Editing an antibody Fv against 7,8-dihydroneopterin aldolase

The target is 7,8-dihydroneopterin aldolase from Ruficoccus: MDSIQIDGIEAFGFHGVYAHERENGQNFTAHAKLSLPLGKVGRSDALADTVNYVEVIAVVREVLSGPAFDTLEAVAETASALILERFPLVCAVELTVVKPEAPIENFGGRVSVTVVRERGE

The starting antibody Fv is: VH: EVQLVQSGPEVKKPGASIKVSCRASGYNFGNYAITWVRQAPGQGLEWMGWIYPKRGNTNSAQKFQGRVTMTTDTSTSTAYMEVRSLRSDDTAVYYCARGFPGPYYVFALEYWGQGTLVTVSS VL: DIVMTQSPLSLPVTLGQPASISCRSSRGLLSDYGLITLNWFQQRPGQSPRRLIHNASYRSSGVPDRFSGSGSRTDFTLKISRVEAEDVGVYYCMQSLEQPLTFGQGTKVEIK

Folding the sequences together gives this model.
Amino acid sequence: MDSIQIDGIEAFGFHGVYAHERENGQNFTAHAKLSLPLGKVGRSDALADTVNYVEVIAVVREVLSGPAFDTLEAVAETASALILERFPLVCAVELTVVKPEAPIENFGGRVSVTVVRERGE
Amino acid sequence: EVQLVQSGPEVKKPGASIKVSCRASGYNFGNYAITWVRQAPGQGLEWMGWIYPKRGNTNSAQKFQGRVTMTTDTSTSTAYMEVRSLRSDDTAVYYCARGFPGPYYVFALEYWGQGTLVTVSS
Amino acid sequence: DIVMTQSPLSLPVTLGQPASISCRSSRGLLSDYGLITLNWFQQRPGQSPRRLIHNASYRSSGVPDRFSGSGSRTDFTLKISRVEAEDVGVYYCMQSLEQPLTFGQGTKVEIK
Repeated sequence: MDSIQIDGIEAFGFHGVYAHERENGQNFTAHAKLSLPLGKVGRSDALADTVNYVEVIAVVREVLSGPAFDTLEAVAETASALILERFPLVCAVELTVVKPEAPIENFGGRVSVTVVRERGE
Repeated sequence: EVQLVQSGPEVKKPGASIKVSCRASGYNFGNYAITWVRQAPGQGLEWMGWIYPKRGNTNSAQKFQGRVTMTTDTSTSTAYMEVRSLRSDDTAVYYCARGFPGPYYVFALEYWGQGTLVTVSS
Repeated sequence: DIVMTQSPLSLPVTLGQPASISCRSSRGLLSDYGLITLNWFQQRPGQSPRRLIHNASYRSSGVPDRFSGSGSRTDFTLKISRVEAEDVGVYYCMQSLEQPLTFGQGTKVEIK
């Protein structure tokens, strides 16, 4: 399936269960892979035949900077659901959300969650 | 299918209170805000506020602060909006709508309930 | 508060002819995301509002292509290319840049 890949979507948000996450916030990063047919827009050169990726970025940013969730899984689930709702041409979404500073003792790595959601039935 | 089903019409006297319910289905209730909008007879739409069920936080228009309480019951996927100290100019259809209250409300008011007529008369 | 002003407030139209509704905001509606936070709603008689347009020009799912939106900054237009009987109702613009969310006064579209 043809796809559009959008990497490095950044937004400030307050997701997490720890007090410092909820009070101070942090800059989250997301990556989205949108599976959709691109043959028609490749022939027509019409914006109506594709997905406005500026708007996809805005959707993801709204979730990242929106009301706080407790888990990255809920952030990713909500963003992918909203993408499928807003963009009928999109058949599937692979959405990765990265927490830049995991509050894990003696851990210098990063934590990310990836969800894959397909347009149902 | 996202659906919002509201409680039926009510008639109230001035000074009473009204609590309108909005039962949601077809999505994860906790992850989206419920927004309340009212429409007086023959008039336009007026935003009242929203509630985010997961955290219980709310925001309401200053005009309604002190008189309006928004709550949710996540076990029944139901939002409630209560208006106290009713006046005749509170006569309106009250709508719930699903939104996502991000910084710029890109998903504001995508799905609407059928509306609840509240008539305040002596 | 951002004031939204619609014109005309009443719009009698002939079936099959175009219709145009204007909306002006008291401030620019371009967000930091590069989106224009202007929405159009249709309210048919006895029904709940239905969103037609978001981001000034993007049709919501299931909205016929005879509806189009345009505009930028503070001046916006909703057009119906060929009015049908089912288009009767009241049309509202709404800004979603900041709270409180505010609507225009509404434009009542009727078939003459």

The target site comprises a helix bearing Glu55, Ala58 and Glu62, a loop from Gly66 to Asp70, and a second helix bearing Leu82, Glu85 and Arg86. Heavy CDR3 lies across both helices, heavy CDR2 meets the loop, and light CDR1 rests on the first helix. Antibody residues are marked heavy or light and numbered sequentially along each chain.

Every structure and effect on binding here is a computed estimate, presumably reasonable but never measured. Each variant is compared with the parent, the best design up to that point.

Problem: Are heavy p.Pro103Gln and heavy p.Val106Lys together likely to strengthen binding?

Solution: No, they probably weaken it greatly, so the parent stays. Heavy Pro103 normally rests against target Glu62 and Ser65, while heavy Val106 touches target Glu62 and hydrogen-bonds through its backbone to target Arg86. The variant cannot be placed reliably, so its contacts are unknown. Longer, more flexible side chains may unsettle the loop, but neither edit can be singled out.

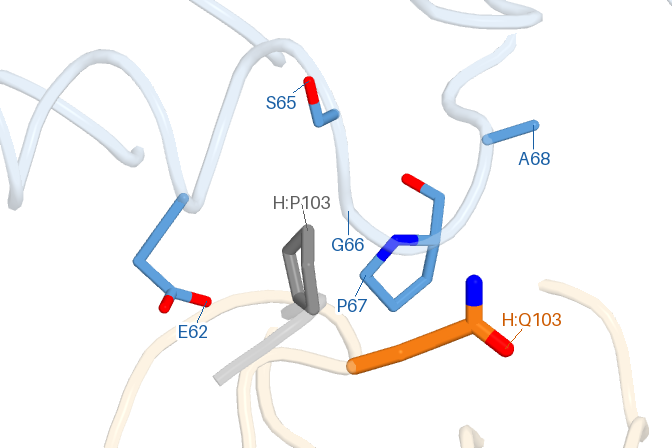
Heavy p.Pro103Gln near target Glu62 and Ser65, with the old side chain gray, the new one orange and target residues blue. Throughout, dashed lines are the polar contacts of just the one model drawn; the discussion ignores those that don't recur across predictions.

Problem: What happens to binding when the antibody carries heavy p.Phe107Asn and light p.Tyr33Phe?

Solution: Binding probably deteriorates, and the parent is kept. Heavy Phe107 lies against target Val59, Leu82 and Arg86, of which the small, polar asparagine reaches only Leu82. Light Phe33 keeps the tyrosine's contacts with target Ala58, Arg61 and Glu62, but loses its hydrogen bond to the Arg61 backbone. Reduced nonpolar contact is a plausible cause, though the edits are not separated.

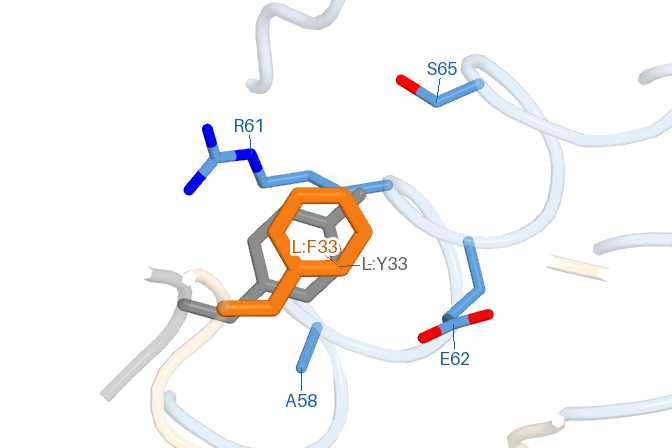
Light p.Tyr33Phe beside target Ala58, Arg61 and Glu62.

Problem: I'm worried that heavy p.Tyr52Phe with light p.Tyr33Phe might wreck binding. Should I be?

Solution: No, the pair is predicted to enhance it, and both edits enter the parent. Heavy Phe52 gives up a hydrogen bond to the target Ala68 backbone, but now touches target Phe69 as well as Pro67. Light Phe33 again keeps its packing without the hydrogen bond. Plain rings seem to suit these surfaces, although neither edit earns the credit alone. The result also points to heavy Asn107 as the previous variant's likelier liability.

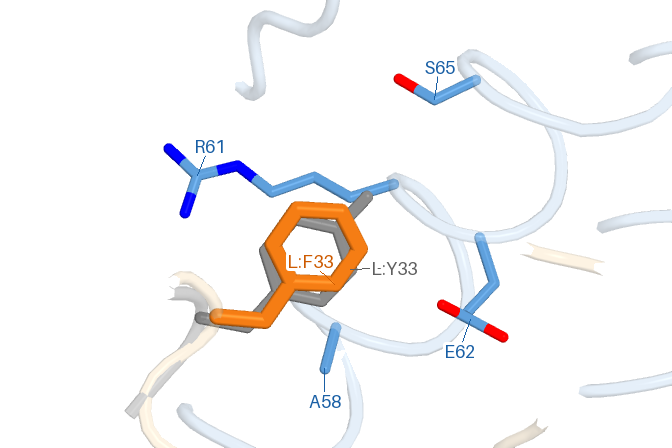
Light p.Tyr33Phe with target Ala58, Arg61, Glu62 and Ser65.

Problem: Which direction does binding move with heavy p.Tyr104Phe?

Solution: Downward, by prediction, so the edit is dropped. Either residue hydrogen-bonds to target Glu62 through its backbone, and the local contacts do not explain the decline. Among several changes elsewhere, heavy Arg55 loses its bond to the target Ala68 backbone and light His54 stops packing against target Arg86, so the effect may be indirect.

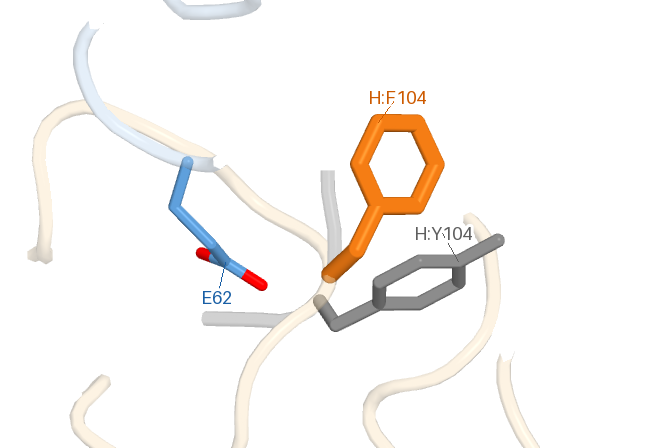
Heavy p.Tyr104Phe next to target Glu62.

Problem: Are light p.Leu35Met and light p.Tyr58Leu likely to strengthen binding?

Solution: No, they probably weaken it sharply, and neither is kept. Light Leu35 sits against target Val54, Glu55 and Ala58, whereas methionine only grazes Val54 and Ala58. Light Tyr58 packs against and hydrogen-bonds to target Asn52, whereas leucine merely brushes target Glu55. Either edit could be loosening this edge of the interface.

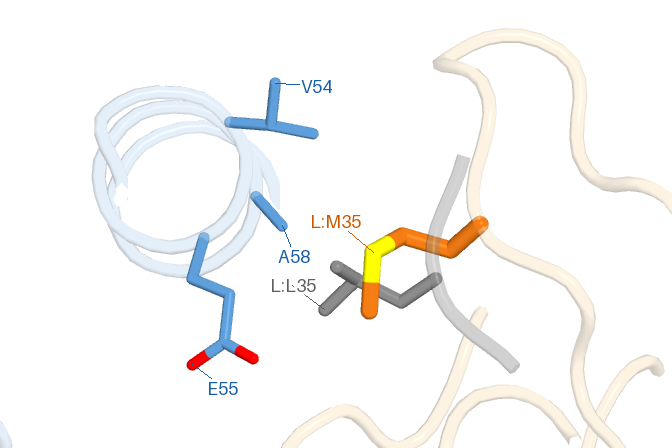
Light p.Leu35Met beside target Val54, Glu55 and Ala58.

Problem: What happens to binding with heavy p.Arg55Tyr and light p.Leu35Thr?

Solution: It probably deteriorates severely, so the parent stands. Heavy Arg55 forms a salt bridge with target Asp70 and hydrogen bonds to the target backbone at Gly16 and Ala68. The uncharged tyrosine instead lies against target Phe69 and Ala74. Light Thr35, shorter and more polar than leucine, makes no lasting contact, and the antibody shifts on the target. Both losses may contribute.

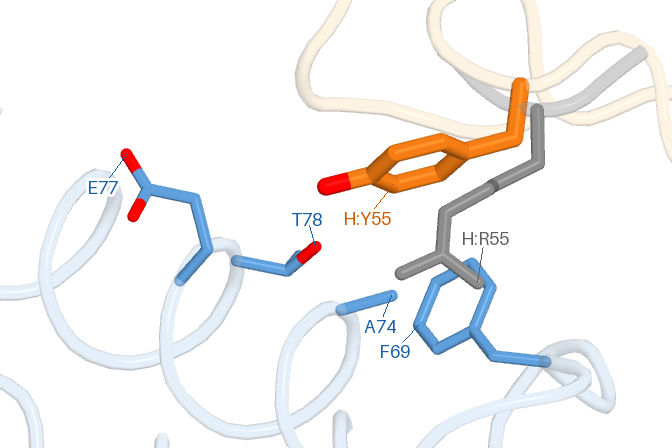
Heavy p.Arg55Tyr with target Phe69, Ala74, Glu77 and Thr78.

Problem: Should I worry that heavy p.Gly102Ser might wreck binding?

Solution: Yes, binding is predicted to worsen greatly, and glycine stays. Heavy Gly102 only skims target Glu62 and Gly66. Serine packs against Glu62, but heavy Pro103 loses that same contact, while light Phe33 and light Leu35 lose target Ala58 and Glu55, respectively. Even a small side chain here may disturb how the surrounding loops sit.

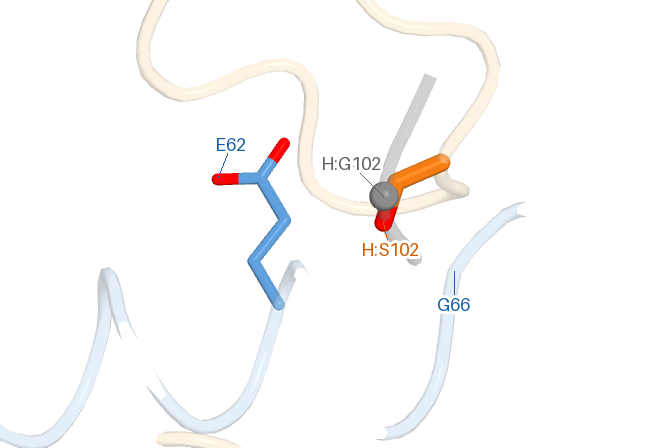
Heavy p.Gly102Ser near target Glu62 and Gly66.

Problem: Which way does binding move with light p.Tyr58Phe?

Solution: Steeply downward in the prediction, leaving the parent unchanged. Without its hydroxyl, the ring cannot hydrogen-bond to target Asn52 and only brushes that residue and target Glu55. Farther away, heavy Phe100 loses contact with target Pro67. The hydroxyl probably helps anchor the antibody, which also fits the earlier variant with leucine here.

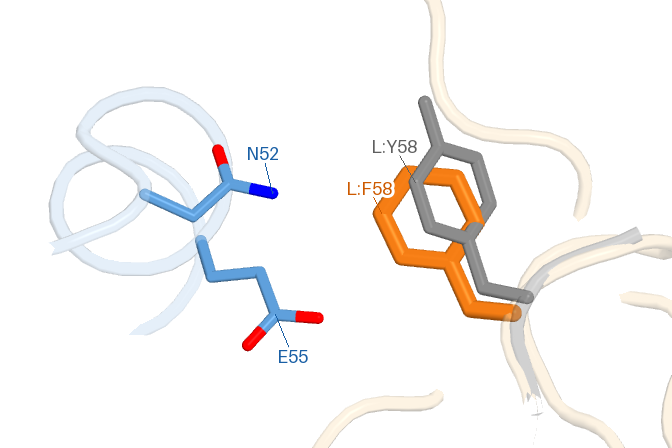
Light p.Tyr58Phe beside target Asn52 and Glu55.

Problem: Is heavy p.Tyr105Phe likely to strengthen binding?

Solution: Yes, it is predicted to, and this variant becomes the parent. The backbone hydrogen bond to target Glu62 persists, and heavy Tyr111 gains contact with target Glu85. Removing the hydroxyl may let the loop settle differently, but the edited residue's own contacts do not explain the gain.

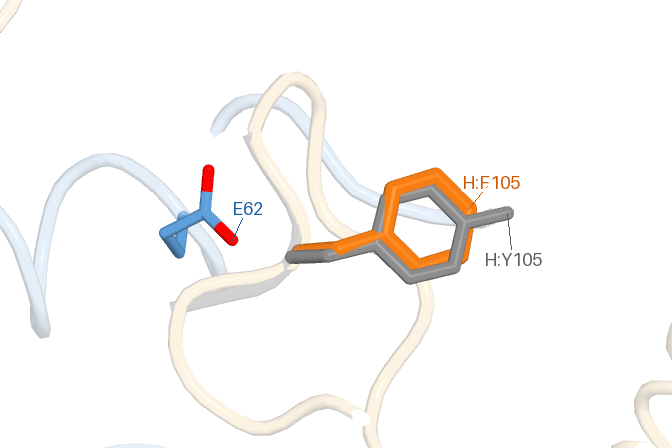
Heavy p.Tyr105Phe next to target Glu62.

Problem: What happens to binding when the antibody carries heavy p.Phe105Ala?

Solution: It probably deteriorates a great deal, so phenylalanine is retained. Alanine still makes the backbone bond to target Glu62, but heavy Tyr111 loses target Glu85. The ring may support the loop's shape in a way that a methyl group cannot.

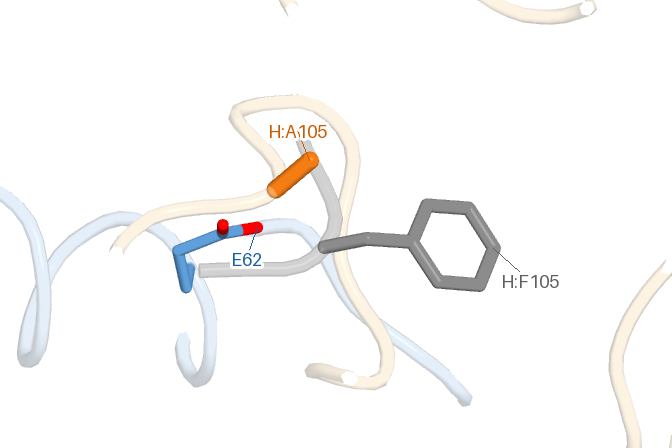
Heavy p.Phe105Ala with target Glu62.

Problem: I'm worried that heavy p.Arg55Asn with heavy p.Glu110Phe might wreck binding. Should I be?

Solution: Yes, binding is predicted to be far weaker, and both edits are discarded. Heavy Asn55 scarcely reaches target Pro67, giving up arginine's salt bridge to target Asp70 and its bond to the target Ala68 backbone. Heavy Glu110 pairs with target Arg86 in the parent, whereas phenylalanine finds no stable partner. The lost charge pairs probably matter, in unknown shares.

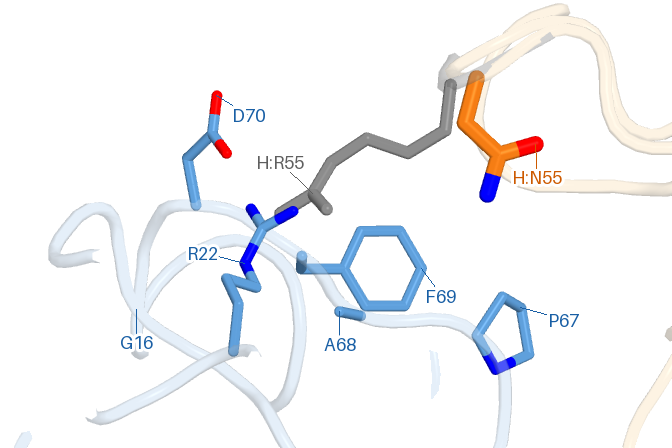
Heavy p.Arg55Asn near target Pro67, Ala68 and Asp70.

Problem: Which direction does binding move with heavy p.Phe107Arg and light p.Gly34Ala?

Solution: Far downward, as modelled, so the parent remains. Heavy Arg107 gains a salt bridge to target Glu55, but abandons target Val59 and Leu82 and puts a positive charge beside target Arg86. Light Ala34 loses glycine's faint touch on target Val54. As with asparagine, heavy position 107 seems to miss its nonpolar ring, although neither replacement is tested alone.

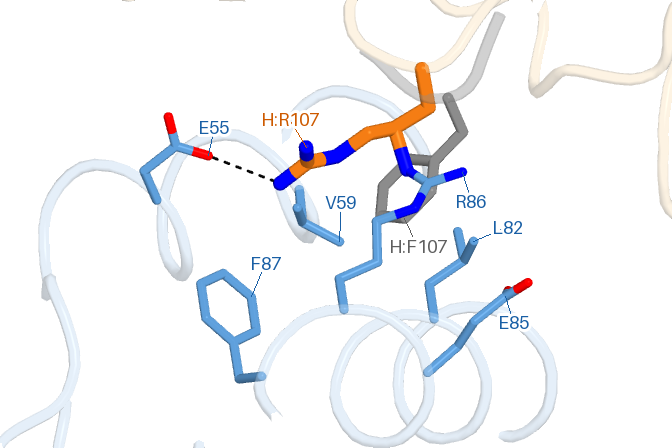
Heavy p.Phe107Arg among target Glu55, Val59, Leu82 and Arg86.

Problem: Are heavy p.Pro101Phe and light p.Asn55Tyr likely to strengthen binding?

Solution: No, they probably weaken it greatly, and neither is carried forward. In the parent, heavy Pro101 rests on target Pro67, and light Asn55 just reaches target Glu55. The variant has no dependable placement, so contacts cannot explain the result. The bulky rings may not fit, or the loop may need proline's stiffness.

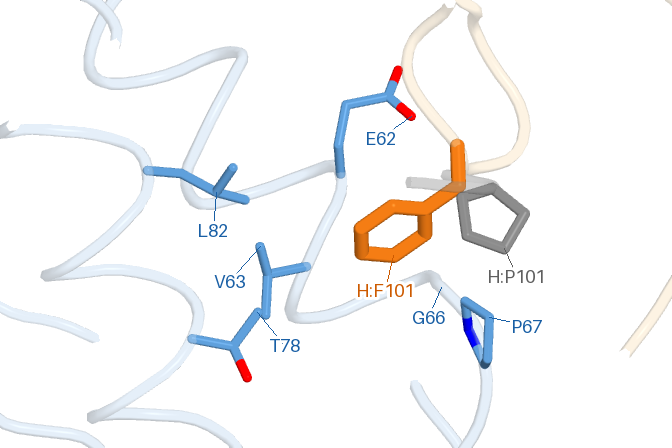
Heavy p.Pro101Phe near target Val63, Gly66 and Pro67.

Problem: What happens to binding with light p.Phe33Ile?

Solution: It probably deteriorates, and the parent is kept. Isoleucine preserves the contacts with target Ala58 and Arg61 but misses Glu62, and light Leu35 loses target Glu55. A flat ring seems to cover this helix face better than a branched side chain.

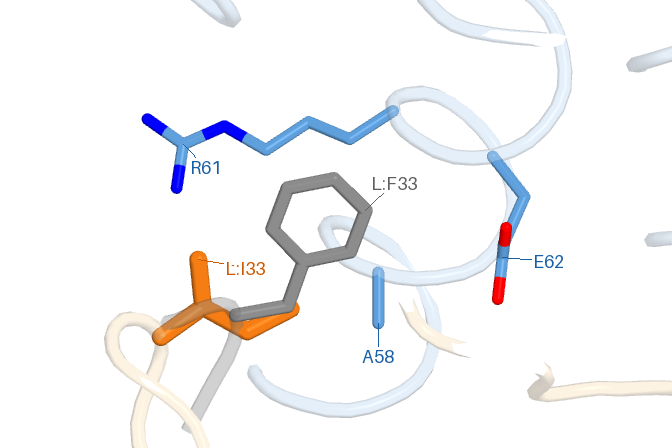
Light p.Phe33Ile beside target Ala58, Arg61 and Glu62.

Problem: Should I worry that heavy p.Gly102Leu might wreck binding?

Solution: Yes, a large loss is predicted, so glycine remains. Leucine presses against target Gly66 and Pro67, where glycine makes little contact, but heavy Pro103 loses target Glu62 and Ser65, and heavy Phe100 loses target Phe69. As with serine, added contact here appears to come at the neighbors' expense.

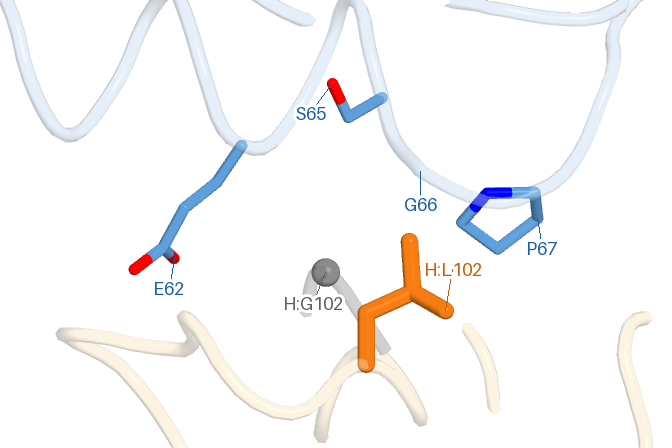
Heavy p.Gly102Leu with target Glu62, Ser65, Gly66 and Pro67.

The best design overall carries heavy p.Tyr52Phe, heavy p.Tyr105Phe and light p.Tyr33Phe. It is predicted to bind far better than the starting antibody, with a confidently modelled interface.

Its sequence is: VH: EVQLVQSGPEVKKPGASIKVSCRASGYNFGNYAITWVRQAPGQGLEWMGWIFPKRGNTNSAQKFQGRVTMTTDTSTSTAYMEVRSLRSDDTAVYYCARGFPGPYFVFALEYWGQGTLVTVSS VL: DIVMTQSPLSLPVTLGQPASISCRSSRGLLSDFGLITLNWFQQRPGQSPRRLIHNASYRSSGVPDRFSGSGSRTDFTLKISRVEAEDVGVYYCMQSLEQPLTFGQGTKVEIK

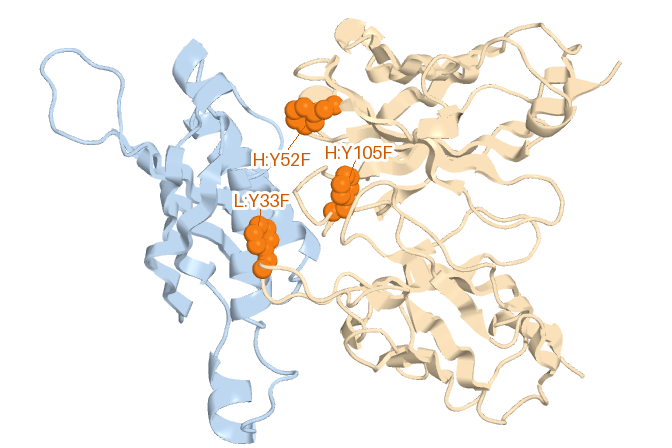
The final complex, with the target pale blue, the antibody pale orange and side chains that differ from the start as orange spheres.

The predictions favor a binder centered on heavy CDR3. Nonpolar rings at heavy Phe100 and Phe107 cover target Val59, Val63, Pro67, Phe69 and Leu82, while the backbone of heavy residues 104 to 106 hydrogen-bonds to target Glu62. This loop does best with heavy Gly102, Tyr104 and Phe105, perhaps because they maintain its shape. Paired edits also argue, less directly, for keeping heavy Pro101, Pro103 and Val106.

Around that center, the predictions favor phenylalanine at heavy 52 and light 33 together, and a tyrosine at light 58 to bond with target Asn52. They more tentatively support light Leu35 against the first helix, heavy Arg55 opposite target Asp70, and heavy Glu110 opposite target Arg86. They disfavor adding a side chain at heavy 102, removing the ring at heavy 105 or light 33, and probably placing a polar or charged residue at heavy 107. Tyrosine hydroxyls need judging one at a time, since removal is predicted to help at heavy 105 but to hurt at heavy 104 and light 58.